Interviewer: The target is a hemerythrin-like domain-containing protein from Archangium.

Target sequence: MDPIELLTRQHEEAEALFQRVAVASGDEKTHLFRRLAYLLTLHTQLEERFFYPEVKLAETSDLIQHSYDDHAEAKALISQLLHLEVGDMQFEPALISLRESVEAHVAEERSVLFPQVRRLLSAEHLLRLGHELERGVNELTQPGALPAVSHDSQLGAI

Starting minibinder: DDDDDFFFDEDLSDEEIRRIFRKRRFRRRKRFKALKKRFQENPEEWVEEFIKQALKRGFTPEEIEFFLRVFYGPDADFLRLLRRILRRLQ

Structure prediction before any mutation:
Amino acid sequence: MDPIELLTRQHEEAEALFQRVAVASGDEKTHLFRRLAYLLTLHTQLEERFFYPEVKLAETSDLIQHSYDDHAEAKALISQLLHLEVGDMQFEPALISLRESVEAHVAEERSVLFPQVRRLLSAEHLLRLGHELERGVNELTQPGALPAVSHDSQLGAI
Amino acid sequence: DDDDDFFFDEDLSDEEIRRIFRKRRFRRRKRFKALKKRFQENPEEWVEEFIKQALKRGFTPEEIEFFLRVFYGPDADFLRLLRRILRRLQ
Repeated sequence: MDPIELLTRQHEEAEALFQRVAVASGDEKTHLFRRLAYLLTLHTQLEERFFYPEVKLAETSDLIQHSYDDHAEAKALISQLLHLEVGDMQFEPALISLRESVEAHVAEERSVLFPQVRRLLSAEHLLRLGHELERGVNELTQPGALPAVSHDSQLGAI
Repeated sequence: DDDDDFFFDEDLSDEEIRRIFRKRRFRRRKRFKALKKRFQENPEEWVEEFIKQALKRGFTPEEIEFFLRVFYGPDADFLRLLRRILRRLQ
């Protein structure tokens, strides 16, 4: 599959889950948020382990660093939300903050990074990268898989 | 102006579009800095509360470990401590 199409489909799945979480309540809201948190976290690992290293060039380096910072922000917000009951008064404002952060990140990727990647990489290179992302999805969804961790996207040193 | 794929008004130049993303990123970074400061003030309490809340919501130990490894890093001593805590809190 085309690597940008694969990542875009994950963006679209996340948007659909944000909408479903927003209108759900009780146990269903908790379940949907668990799925959303897992999808977003998996997406960050797929990009950090497989996509960003392959598309980091002189022309994209600053954008990619900003993307790592965006991932760290999203992980912090997900952690904050996982500390809250879905009925907590702070849950909805925090969910809105997470959605805004993700939307801004996705908009920058789709409007700036992805067009540059398509311009800078050959069709053959993009095809190979698509296969690597598909393998990455399979690796990251294996039972007991432990994601590689980037220091640039960590919440902080422990 | 040459690129109709952007989310923004077609009249915006490439530099104006990049400026808008820079301003949005600046606002997000301020919010992130405040969140990171709260975590750094008491990281062990933050992590322990995370585990307790996730267990209450029915998250599996495997799911909890996945999130914590991604969020806080691959330190082997920390991960051993996390697995001990997870066993006790089950």

Designer: All structures and binding effects here are model predictions, so experiments might show something different.

Interviewer: What does R24A+F39G+R57P do? Binder R24 has no steady contact, F39 grazes target G156, and R57 touches target T30 and hydrogen-bonds to the backbone of L81, L82 and L84.

Designer: The mutant is inferior by the score and has no reliable docking position. Proline cannot make arginine's hydrogen bonds, and both it and glycine may weaken their helices.

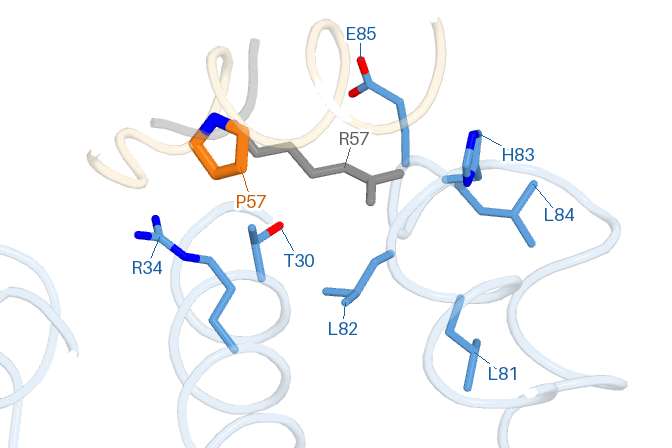
R57P near target T30, L81, L82 and L84, with the old side chain gray, the new orange and target residues blue. These views use one predicted model apiece and draw its polar contacts as dashes; the text goes by what most predictions agree on, which may be fewer bonds.

Interviewer: And R29E+L86I? Binder R29 forms salt bridges with target D70 and E73 and touches H66 and D69; L86 has no lasting contact.

Designer: It is less likely to bind, by the model, and again its placement is uncertain. Glutamate is probably repelled by that acidic patch.

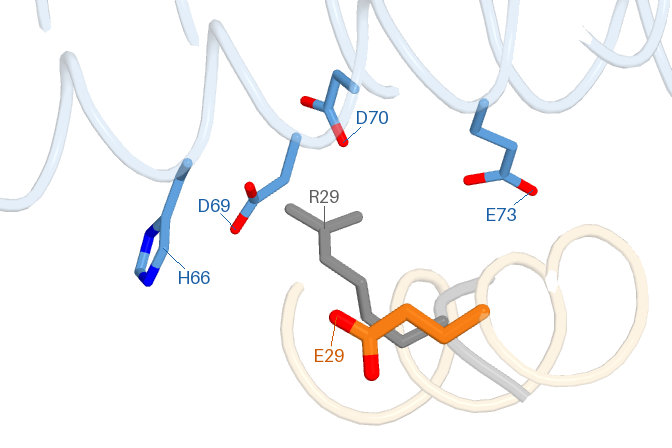
R29E beside target H66, D69, D70 and E73.

Interviewer: What about F21Y+V70A? Binder F21 rests on target A107, E108 and V112. V70 touches target T41, Q45, K75 and P147, and its backbone bonds to Q154.

Designer: Predicted affinity is higher, so this becomes the parent. Y21 touches target A104, and A70 keeps only Q45. The thinner contacts don't explain the gain.

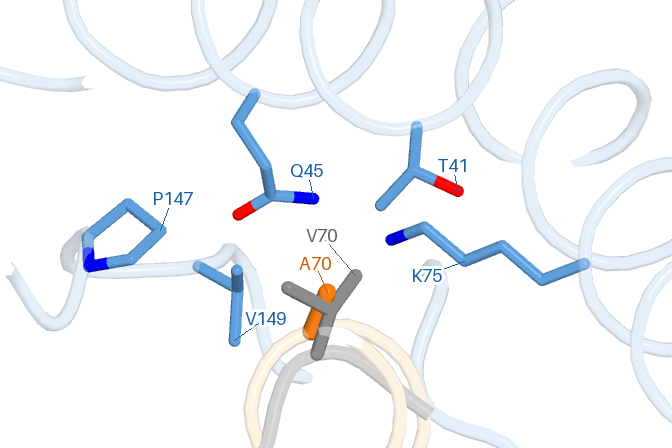
V70A among target T41, Q45, K75 and P147.

Interviewer: In Q53N+F67L, binder Q53 only brushes target L82 and H83, while F67 lies against target A37, Y38, T41 and L82. What happens?

Designer: The pair is predicted to stabilize the complex greatly, and both edits carry forward. The binder shifts, N53 hydrogen-bonds to target L82's backbone, and L67 touches Y38. The shorter amide may be better placed, or leucine may relieve crowding.

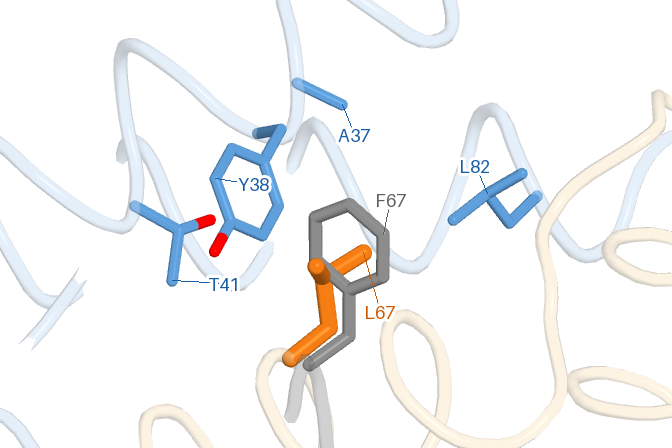
F67L beside target A37, Y38, T41 and L82.

Interviewer: How does R31K+G58D fare? Binder R31 pairs with target E73 and touches L77; G58 skims target R34.

Designer: It is predicted to be tolerated, with little change, so the parent stays. K31 has no steady contact, and D58 reaches target H31. Binder R28 picks up a salt bridge to E73 and R25 gains two others, perhaps compensating.

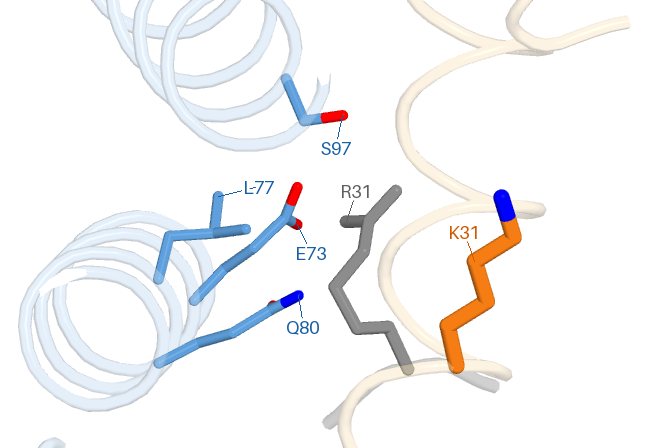
R31K near target E73 and L77.

Interviewer: And F39W+F50V? Binder F39 now has no steady partner, and F50 covers target S79, L82 and H83.

Designer: Predicted affinity is about the same, and neither edit is kept. W39 reaches target L155 and G156, while V50 retains L82 and H83. A smaller hydrophobic residue may suffice at 50, unless tryptophan masks a loss.

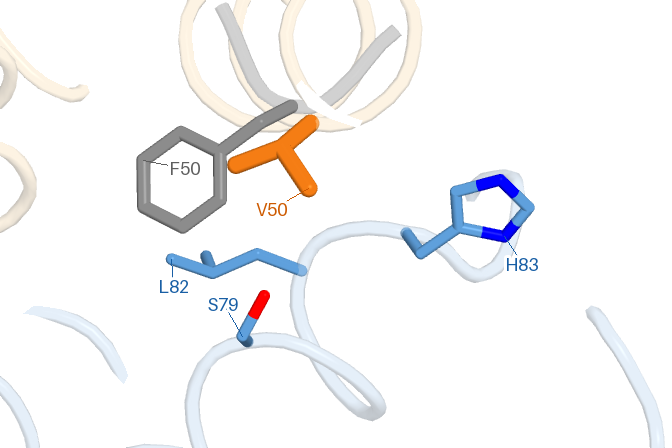
F50V against target S79, L82 and H83.

Interviewer: Take F32E+R57F+F71L. Binder F32 touches target A72, A76 and I158. R57 meets target T30, V86, F91 and the backbone of L84 and E85. F71 contacts target K75, I78 and L155.

Designer: This mutant is superior by the score and becomes the parent. F57 nestles against target T30, F33, L82 and V86, a mostly nonpolar patch that plausibly suits a ring. L71 keeps K75 and a backbone hydrogen bond to L155, while E32 makes only glancing contacts. No edit can take sole credit.

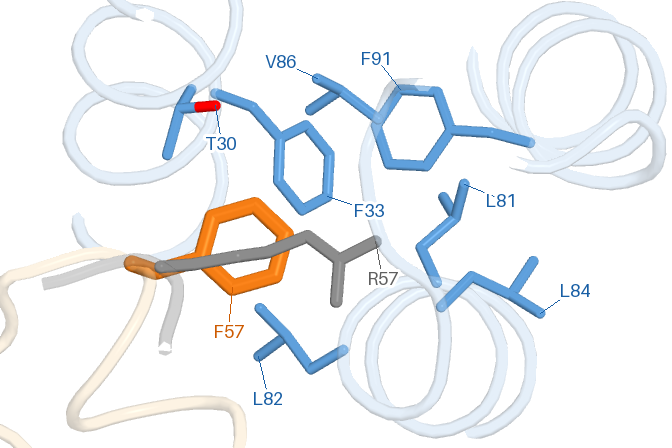
R57F among target T30, F33, L82 and V86.

Interviewer: What about R31T+F57L, replacing that ring and the arginine paired with target E73?

Designer: Predicted affinity is far lower. The binder moves, L57 keeps target T30 and F33 but loses L82 and V86, and T31 only grazes Q80. Since losing R31's salt bridge appeared tolerable earlier, leucine underfilling the patch is the likelier cause.

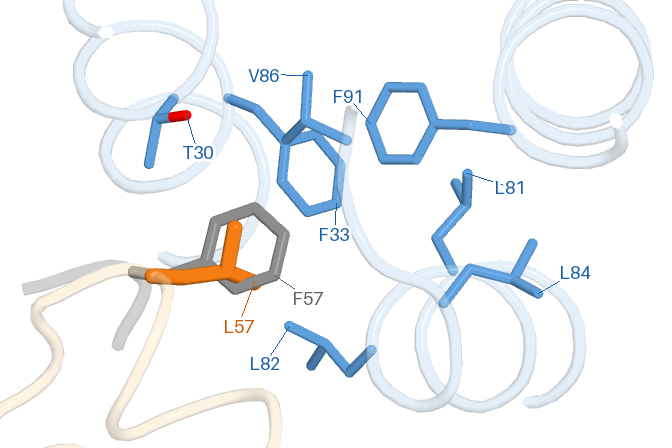
F57L near target T30, F33, L82 and V86.

Interviewer: And D5N+F66W? Binder D5 has no regular contact; F66 sits against target Y38, T41, L42, Q45 and L140.

Designer: It is much less likely to bind, by the model. N5 stays uninvolved, and W66 loses Q45 and L140. The binder shifts, breaking hydrogen bonds from its W46 to target S79 and its F50 to H83. The larger ring may lever it out of position.

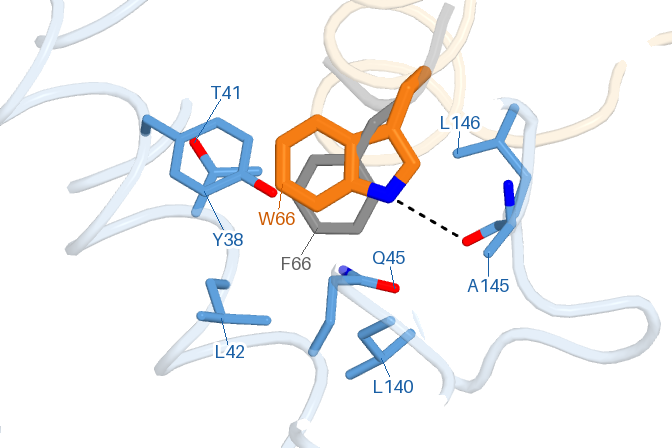
F66W beside target Y38, T41, L42, Q45 and L140.

Interviewer: Suppose it is E62D+F66W, where binder E62 leans on target P143?

Designer: That is predicted to be severely damaging. The shorter D62 loses contact. W66 gains target P147 and a hydrogen bond to L140's backbone, but the binder shifts and the same two bonds break. Local gains apparently cannot offset the displacement.

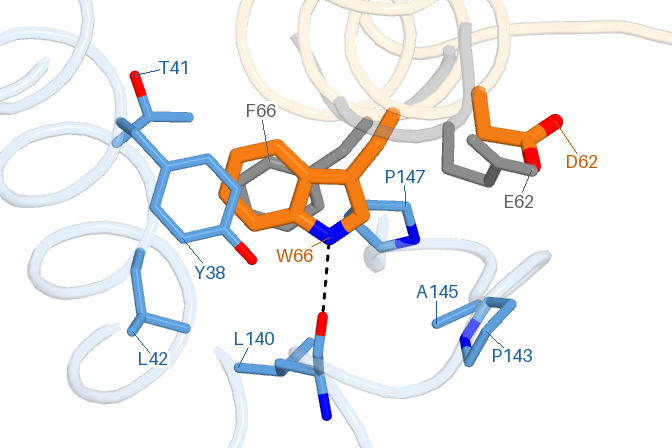
F66W and E62D near target Y38, L140, P143 and P147.

Interviewer: And W46F+F66W? Binder W46 hydrogen-bonds to target S79, lies against H83 and bonds to it through the backbone.

Designer: The mutant is inferior by the score, though less drastically. F46 keeps only its packing against H83, and W66 also reaches target A145 and P147. All three W66 mutants shift and pull binder F59 off target L82, implicating tryptophan's bulk without isolating it.

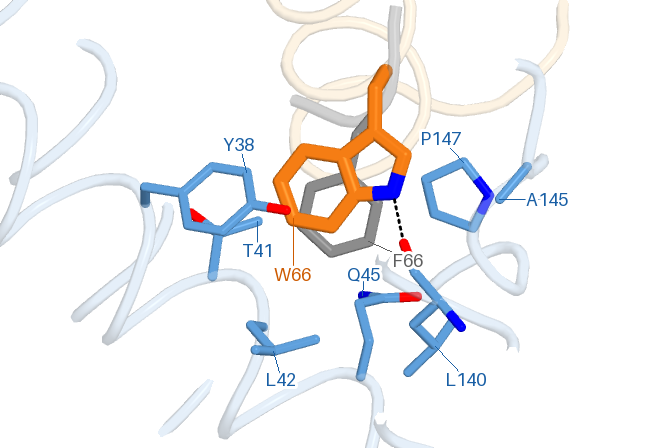
F66W among target Y38, L140, A145 and P147.

Interviewer: What does E62D+Y72V do? Besides E62's contact with target P143, binder Y72 hydrogen-bonds to target S79 and touches L155.

Designer: It is predicted to destabilize the complex sharply. D62 just skims target L146 and V149, and V72 has no steady partner. Binder W46 and F50 also lose their hydrogen bonds, suggesting that tyrosine's reach and hydroxyl support the network around target S79 and H83.

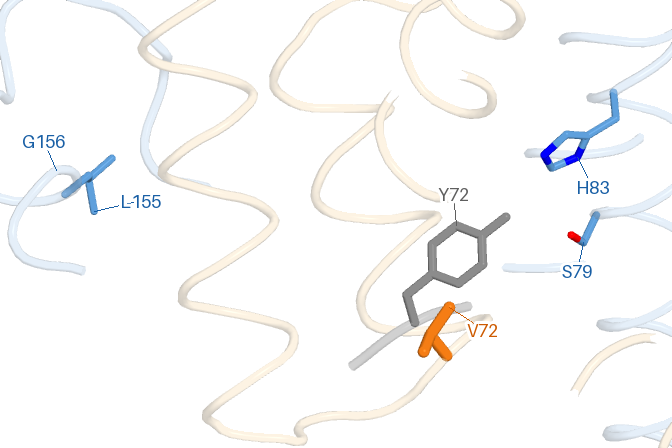
Y72V near target S79, H83 and L155.

Interviewer: How about R28A+W46F? Binder R28 forms salt bridges with target D69 and D70 and touches E73; W46 holds S79 and H83.

Designer: Predicted affinity is lower. In the shifted complex, A28 touches only target E73 and F46 only H83. Alanine lacks the charge, and phenylalanine lacks tryptophan's hydrogen-bonding NH, so either could be responsible.

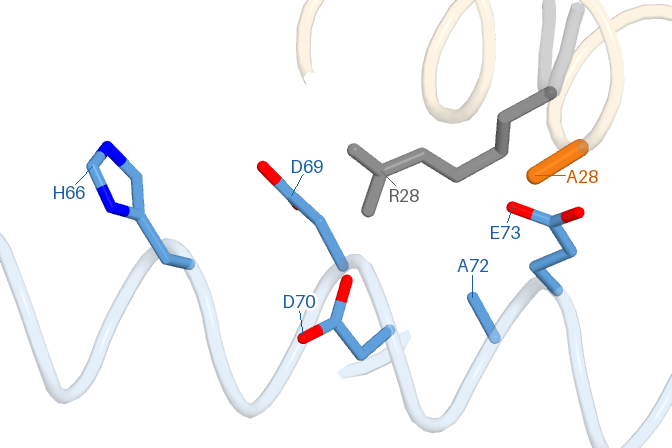
R28A facing target D69, D70 and E73.

Interviewer: And W46F+E49R, changing that tryptophan and a binder glutamate that brushes target H83?

Designer: By the model, this is less likely to bind. R49 hydrogen-bonds to H83's backbone and F46 still holds that histidine, but the binder shifts and 46 no longer bonds to target S79. That loss is common to all three F46 mutants.

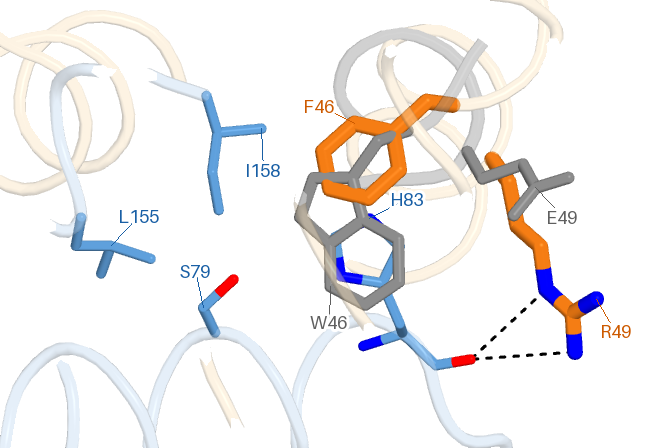
W46F and E49R near target S79 and H83.

Interviewer: What about R31I+K56H+F57Y? Binder R31 contacts target E73 and L77, K56 grazes T30 and E85, and F57 occupies the patch around F33.

Designer: The combination is predicted to be damaging. I31 touches target A76 and L77, H56 grazes T30, and Y57 keeps the ring's contacts while adding a hydrogen bond to L84's backbone. Yet binder W46 and F50 lose their hydrogen bonds, and the responsible edit is unclear.

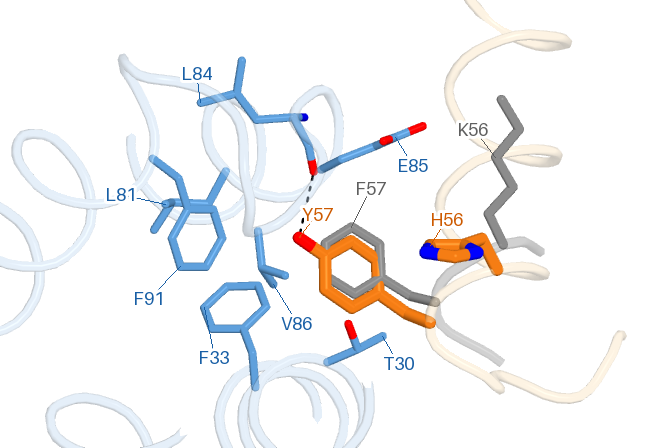
F57Y and K56H near target T30, F33, L84 and E85.

Interviewer: And R28Q+L35M+E63L? Binder R28 pairs with target D69 and D70, L35 touches A76, and E63 pairs with R34 and touches Y38.

Designer: It is far inferior by the score. The binder moves, leaving Q28 on target E73, M35 on S79 and L63 on Y38. Losing salt bridges at two separate sites probably explains much of the drop.

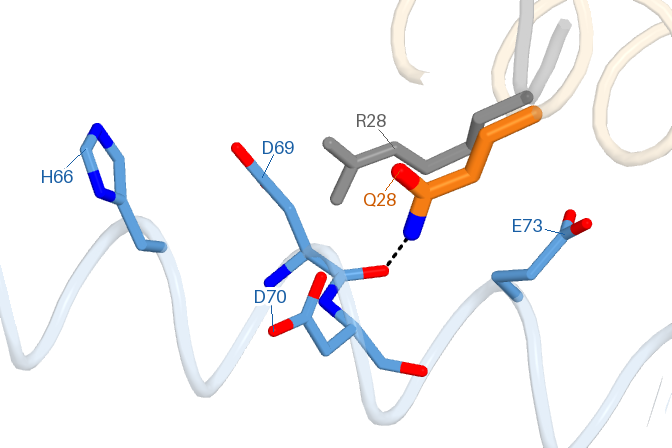
R28Q facing target D69, D70 and E73.

Interviewer: Which design comes out best overall?

Designer: The parent carrying F21Y+F32E+Q53N+R57F+F67L+V70A+F71L. Its predicted affinity is far higher than the starting design's, and its interface is modelled with confidence.

Final sequence: DDDDDFFFDEDLSDEEIRRIYRKRRFRRRKREKALKKRFQENPEEWVEEFIKNALKFGFTPEEIEFLLRALYGPDADFLRLLRRILRRLQ

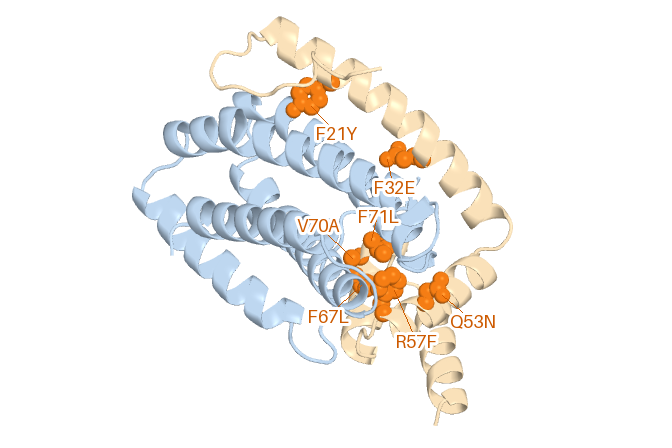
The whole final complex, with the target pale blue, the binder pale orange and side chains that differ from the start as orange spheres.

Interviewer: What does this target want from a binder?

Designer: The predictions favor complementary charges: arginine at binder 28 facing target D69 and D70, and glutamate at 63 facing target R34. Around target S79, L82 and H83, they favor hydrogen-bond donors, namely binder W46, N53 and Y72, with a hydrophobic residue at 50. Phenylalanine seems to fit best at 57, against target F33 and V86, and at 66, against target Y38 and L42. The smaller L67, A70 and L71 all belong to improved mutants.

The predictions argue against proline or leucine at binder 57, tryptophan at 66, an acid at 29, and stripping the charge from 28 or the hydrogen-bonding groups from 46 and 72. Since every edit comes with others, these preferences remain inferences.